# Design review: a minibinder against GreA

Target, bacterial transcription elongation factor GreA: MTQRPIYLTEEGLKKYQEELEFLRTVRRREVAEALKRAAEVGGTVDNAEYEAAKREQARVEGRILELENLLKTALLIAPGQAGGAVGMGSTVVVEDQHGRRFTYQIVGSAEAEPAKGKISNESPIGRALLGLRPGDIAQAQTPGGVVRLKVLEVR

Starting binder, an 87-residue minibinder: GVFKEMKKYVKMLLKMLEDPNFNKLRGEVAKVAQKLLKLVEKTKMDEELPKLLTIFIHFADQPTKSVIKMAKMLIKMVDEEDRRHHH

Folding the sequences together gives this model.
């Protein structure tokens, strides 16, 4: 089953590329050396160090494969345009029904961090904001109930 | 006191988020968080706490790393407000 494309900002792409390079060079070598040392010492008595090193190798290689697949299917998103409709990469200023203001950037699920203002286009609020313009009202079903957010700005 | 109740609620939120049966607890998490928000709104404090709690309520449909991090931040913020209130 093929995976859907993953949307990444330019910053997100660079971050994952740097992590992949570090894993491929530094971490892969470190784990190989740890396995070699554990195999040379671990004779007939205790394989705990060897088994721990094998588990760490599996984590490193698994993460490498995950990042390779993510980067293979990644699509870049451009920053949003000021005053236009909300799209991927847009920064949106909204106001809830209680007068509280929030600033959100619409990103892919891999980069979502709502506490930092990065919300997924697949979240209820993210989906409800897509396509709206300043003055429009988003309505989304959230775990806490229905939320109404007035779009104040699109950047 | 009021801060003892707030601490109880934020700890409940974290515990439920880490529960393997979170899918059965999703509604209860939302209810507890909303009760906490009402309590926080009645208490004079920094606007950061009610704002983060509102974000939590909006996005806590899955116990992701970022949602669990928000719950831990809420615990820390309640503790800081409690200390300020006692001075």
């Amino acid at each position: 089953m093929t995976q859907r494309p993953i949307y990444l900002t330019e910053e997100g792409l660079k971050k994952y590329q740097e992590e992949l390079e570090f894993l491929r060079t530094v971490r892969r070598r470190e784990v190989a050396e740890a396995l070699k040392r554990a195999a040379e010492v671990g004779g007939t008595v205790d394989n705990a160090e060897y088994e721990a090193a094998k588990r760490e190798q599996a984590r490193v290689e698994g993460r490498i494969l995950e990042l390779e697949n993510l980067l293979k299917t990644a699509l870049l998103i451009a920053p949003g345009q000021a005053g236009g409709a909300v799209g991927m990469g847009s920064t949106v200023v909204v106001e809830d029904q209680h007068g509280r203001r929030f600033t959100y950037q619409i990103v892919g699920s891999a980069e979502a961090e709502p506490a930092k203002g990065k919300i997924s286009n697949e979240s209820p609020i993210g989906r409800a904001l897509l396509g709206l313009r300043p003055g429009d009202i988003a309505q989304a079903q959230t775990p806490g109930g229905v939320v109404r957010l007035k779009v104040l700005e699109v950047r | 006191g009021v801060f003892k109740e707030m601490k109880k609620y934020v700890k409940m939120l974290l515990k439920m988020l880490e529960d393997p049966n979170f899918n059965k607890l999703r509604g209860e998490v939302a209810k507890v968080a909303q009760k906490l928000l009402k309590l926080v709104e009645k208490t004079k404090m920094d606007e950061e706490l009610p704002k983060l709690l509102t974000i939590f309520i909006h996005f806590a449909d899955q116990p992701t790393k970022s949602v669990i991090k928000m719950a831990k931040m809420l615990i820390k913020m309640v503790d800081e407000e409690d200390r300020r209130h006692h001075h």

Every structure and every verdict below came out of a structure prediction model, and none has been confirmed by experiment.

## Helix 3 of the binder: positions 55, 58 and 59

Trial 1 made the substitution I55→R in the starting design, which served as the first parent. For I55→R, predicted binding to the target was lower, so the parent stayed as it was. I55 sits on the binder's helix 3, where its side chain lay against F102 and P114 of the target. The arginine could not be placed with any confidence. The likely reason is that a long, charged side chain was a poor replacement for a compact, greasy one against a largely nonpolar patch.

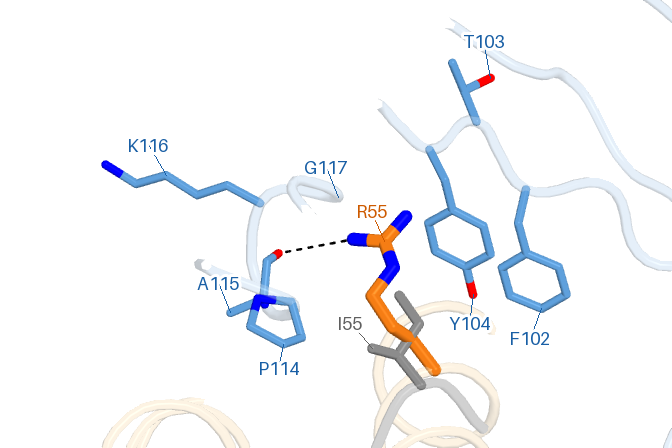
Close-up of I55→R, with the old side chain in gray, the new one in orange and target residues including F102, P114 and A115 in blue. These views use one predicted model apiece and draw its polar contacts as dashes; the text goes by what most predictions agree on, which may be fewer bonds.

Trial 2 turned to the same helix with F59→K. Carrying F59→K, the binder was, in relation to the parent, severely impaired in predicted binding, and the substitution was dropped. In the parent, F59 touched more of the target than any other binder residue, lying against Y104, P114, I119, S123 and I125. The model gave no reliable position for the lysine. Lysine has no ring and brings a positive charge, which probably cost the binder much of its nonpolar contact here.

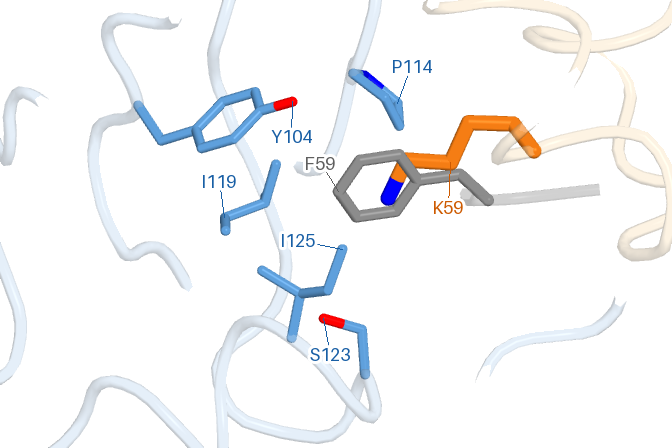
Close-up of F59→K, with the variant laid onto the earlier design's pose and target residues Y104, P114, I119, S123 and I125 drawn.

Trial 3 tested H58→F, next door on helix 3. Checked in silico, H58→F looked like a large binder downgrade, and the parent kept its histidine. H58 had rested on I125 and V147 of the target, two nonpolar residues that might have been expected to welcome a phenylalanine. Instead, the position of the new ring was left uncertain. The contacts do not explain the size of the loss; they show only that added greasiness was not enough at this position.

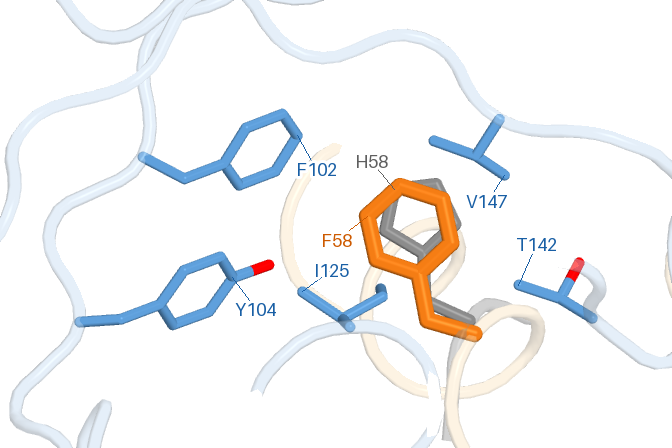
Close-up of H58→F, with target residues F102, Y104, I125, T142 and V147 drawn.

Trial 4 stayed at that position with H58→K. In the predictions, variant H58→K behaved as a badly compromised binder, and it was not carried forward. The histidine's contacts with the target's I125 and V147 were again the ones at stake, and the lysine could not be confidently modelled against them. Phenylalanine kept a ring but lost the polar character; lysine kept polarity but lost the ring. A plausible inference is that histidine's combination of the two mattered.

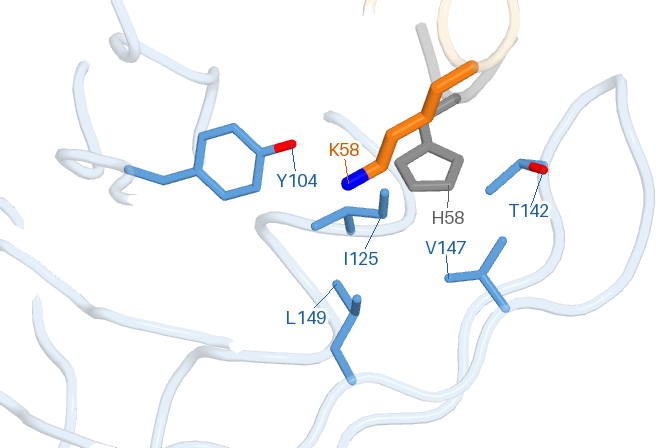
Close-up of H58→K, with the variant laid onto the earlier design's pose and target residues Y104, I125, T142, V147 and L149 drawn.

Trial 5 returned to position 59 with F59→M. Should F59→M be adopted, the model expected the target to be held far more weakly, so the parent was unchanged. Methionine is nonpolar, like the phenylalanine it replaced, and it carries no charge. Even so, its placement against the target's Y104, P114, I119, S123 and I125 was not dependable. This suggests that the flat aromatic ring, and not greasiness alone, was what the position needed.

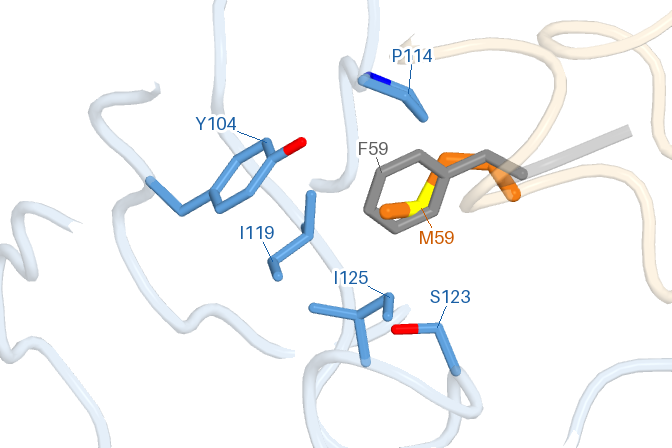
Close-up of F59→M, with target residues Y104, P114, I119, S123 and I125 drawn.

Trial 6 put an acid at the same place, F59→D. For F59→D, predicted binding was much lower, and the parent was retained. Aspartate is small and negatively charged, and the model could not settle where it would sit among the five target residues that F59 had covered. It probably failed on both counts, being too short to replace the ring's contacts and too polar for neighbors such as I119 and I125.

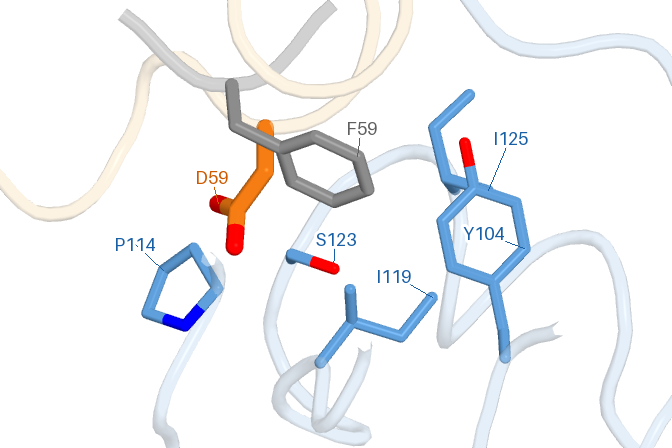
Close-up of F59→D, with target residues Y104, P114, I119, S123 and I125 drawn.

## Either side of the center: positions 52 and 41

Trial 7 made a much gentler substitution, L52→V, one nonpolar side chain for another. Carrying L52→V, the binder was nonetheless impaired in predicted binding relative to the parent, and leucine stayed. L52, also on helix 3, had lain against A115 of the target. The valine made no lasting contact with the target at all. Valine is shorter than leucine, so the simplest inference is that it no longer reached A115 well.

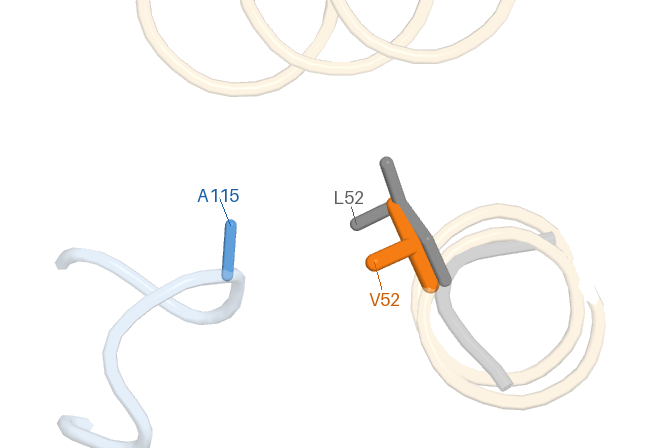
Close-up of L52→V, with target residue A115 drawn.

Trial 8 moved to helix 2 of the binder with E41→D. Checked in silico, E41→D looked like a wash: predicted binding was about the same, and the parent kept its glutamate. E41 had formed a salt bridge with R100 of the target, and the aspartate formed one too. The two acids carry the same negative charge and differ by a single carbon in length. Keeping the charge opposite R100 was apparently sufficient.

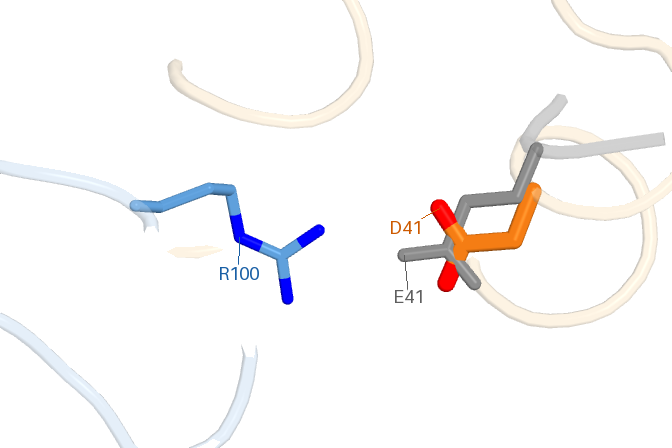
Close-up of E41→D, with target residue R100 drawn.

## Helix 3 again: positions 59, 54 and 55

Trial 9 tried F59→R, a further replacement for the binder's central phenylalanine. In the model's estimate, variant F59→R behaved as a heavily compromised binder, and the parent went forward unaltered. Arginine is large, so bulk alone did not rescue the position. Its place at the interface could not be pinned down, whereas F59 had covered Y104, P114, I119, S123 and I125 of the target. As with lysine, a charged chain without an aromatic ring was probably ill suited to these neighbors.

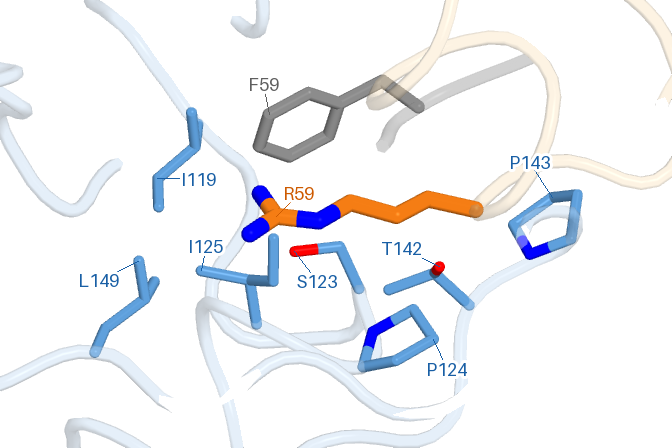
Close-up of F59→R, with the variant laid onto the earlier design's pose and target residues including I119, S123, I125 and P143 drawn.

Trial 10 introduced T54→N, near the start of helix 3. Should T54→N be adopted, the target was predicted to be held more weakly, so threonine remained in the parent. T54 had made a small contact with F102 of the target. The asparagine had no trustworthy placement there. Asparagine lacks threonine's methyl group and ends in a polar amide, which was likely a poorer partner for the aromatic F102.

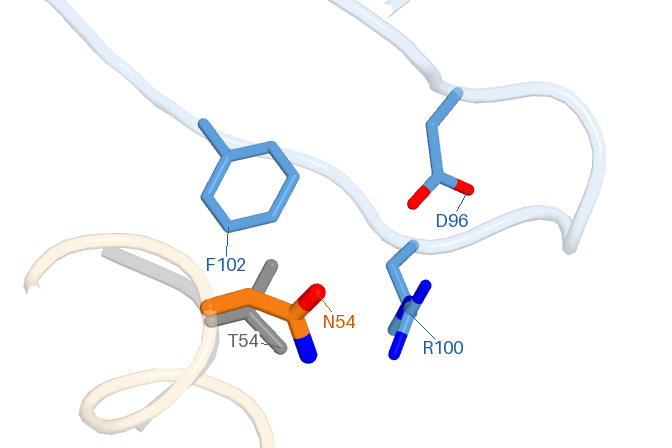
Close-up of T54→N, with target residues D96, R100 and F102 drawn.

Trial 11 went back to position 55 with I55→E. For I55→E, predicted binding was far lower, and isoleucine was kept. The binder's I55 had lain against F102 and P114 of the target, and the glutamate found no well-defined position in its place. Arginine had also lost ground here, though by less. Since the two carry opposite charges, the shared problem was probably the swap of a nonpolar side chain for a charged one.

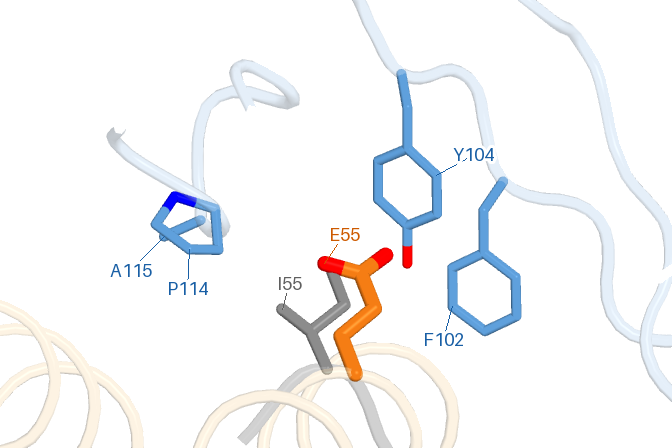
Close-up of I55→E, with the variant laid onto the earlier design's pose and target residues F102, Y104, P114 and A115 drawn.

## Helix 2 beside the target's P143 loop: position 30

Trial 12 made the substitution A30→N on helix 2. Carrying A30→N, the binder was, in relation to the parent, greatly improved in predicted binding, and N30 became part of the new parent. The direct contact does not account for this: A30 had lain against P143 of the target, while N30 only grazed it. The changes appeared around it. On the binder, A33 now met P143, L37 met G144, and E41 gained a hydrogen bond to H98. In exchange, Q34 lost its hydrogen bond to the backbone of G144, F59 lost its contact with Y104, and K69 no longer sat close to the like-charged K116. A slight resettling of helix 2 could explain the gain, but that is only an inference.

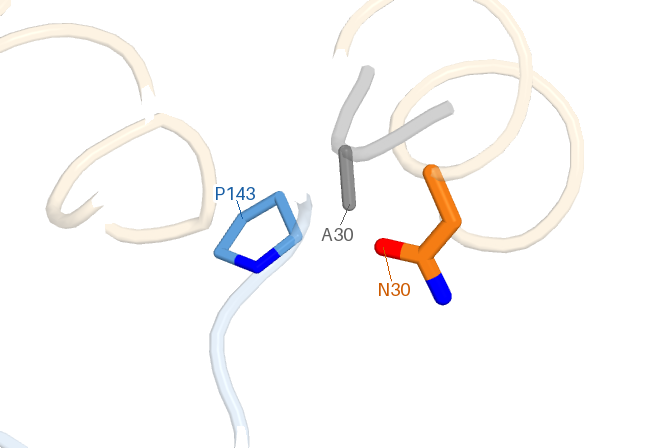
Close-up of A30→N, with the old binder laid onto the new pose and target residue P143 drawn.

## Helix 4 and the central ring: positions 70 and 59

Trial 13 tested M70→Y on helix 4, now in the parent carrying N30. Checked in silico, M70→Y looked like a steep binder downgrade, and methionine stayed. M70 had lain against P114 and A115 of the target. The tyrosine could not be located with confidence. It is bulkier and more rigid than methionine, and may have been too large for the space beside these two small residues.

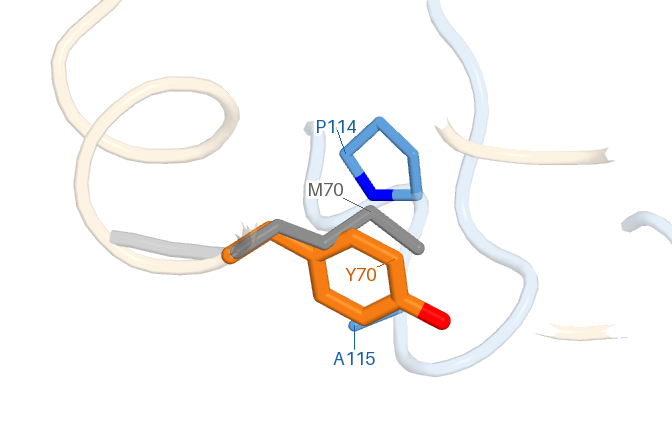
Close-up of M70→Y, with the variant laid onto the earlier design's pose and target residues P114 and A115 drawn.

Trial 14 placed a neutral polar side chain at the center, F59→Q. By prediction, variant F59→Q behaved as a drastically compromised binder, and phenylalanine was kept once more. In this parent, F59 lay against P114, I119, S123 and I125 of the target, and the glutamine had no clear position among them. Glutamine is uncharged, so charge cannot be the whole reason that replacements failed here. Loss of the aromatic ring is the explanation that fits them all.

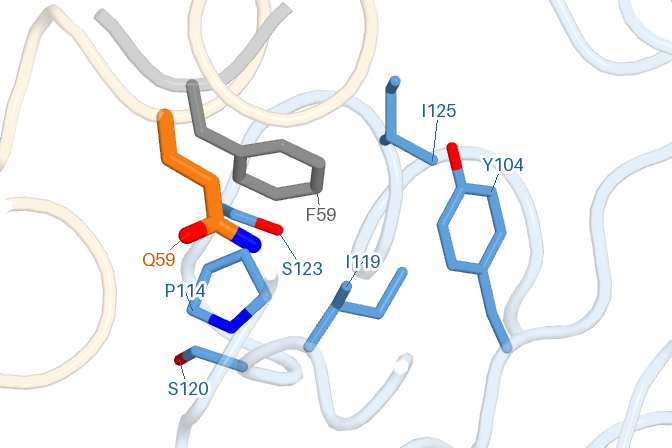
Close-up of F59→Q, with the variant laid onto the earlier design's pose and target residues including Y104, P114, I119, S123 and I125 drawn.

## Helix 3 beside R100 and F102: position 54

Trial 15 made the substitution T54→I in the parent carrying N30. Should T54→I be adopted, the target was predicted to be held more tightly, and I54 was carried forward. In the parent, T54 had hydrogen-bonded to R100 and touched F102 of the target. I54 gave up that hydrogen bond but lay against both residues. Elsewhere, E41 lost its hydrogen bond to H98. The larger nonpolar side chain probably suited F102 better, which agrees with the poorer result for polar asparagine.

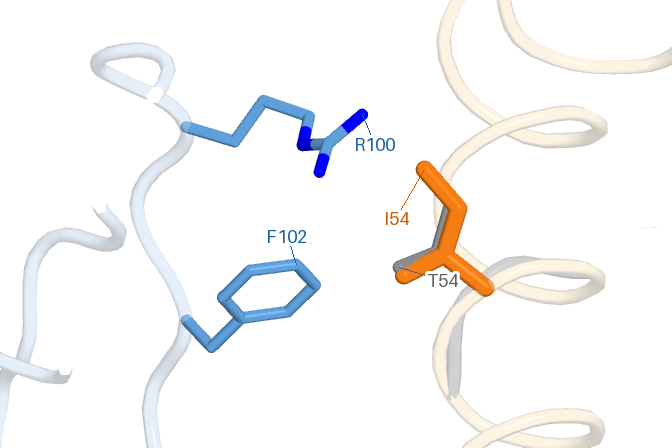
Close-up of T54→I, with target residues R100 and F102 drawn.

## The final design

The best design overall was the one from trial 15, carrying A30→N and T54→I. Its predicted binding was far better than that of the starting design, and its interface was modelled with confidence.

Final binder: GVFKEMKKYVKMLLKMLEDPNFNKLRGEVNKVAQKLLKLVEKTKMDEELPKLLIIFIHFADQPTKSVIKMAKMLIKMVDEEDRRHHH

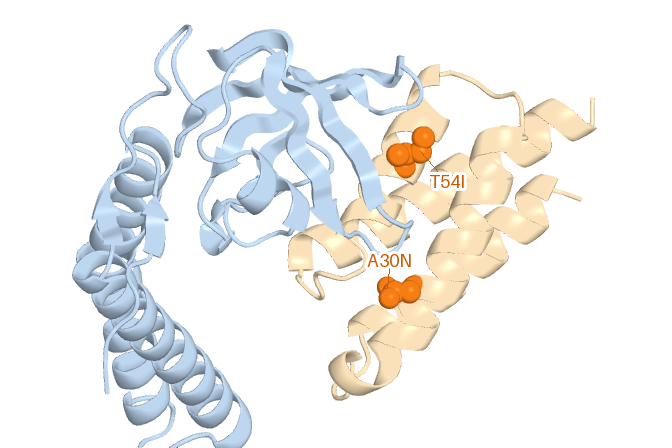
The whole final complex, with the target in pale blue, the binder in pale orange and the side chains that differ from the start, N30 and I54, as orange spheres.

## What this target wants from a binder

The predictions favor a binder whose helix 3 presents a nonpolar, partly aromatic face to the target's F102, P114, I119 and I125. Position 59 is the clearest case. Phenylalanine should stay, since lysine, arginine, aspartate, glutamine and even methionine all cost a great deal.

Position 58 favors histidine over both phenylalanine and lysine, for reasons the contacts only hint at. Position 55 wants a nonpolar side chain and should not carry a charge of either sign. Position 54, beside R100 and F102, favors isoleucine over threonine, and threonine over asparagine. At position 52, leucine's extra length over valine appears to matter for reaching A115.

On helix 2, position 41 needs an acid to pair with the target's R100, and glutamate and aspartate serve about equally. Position 30 favors asparagine over alanine, although its benefit seems to come through neighboring contacts with P143 and G144 rather than its own. On helix 4, methionine at position 70 is preferred to the bulkier tyrosine beside P114 and A115.

What to avoid, then, is charge at the nonpolar center, the loss of the ring at position 59, and the assumption that more bulk or more greasiness always helps.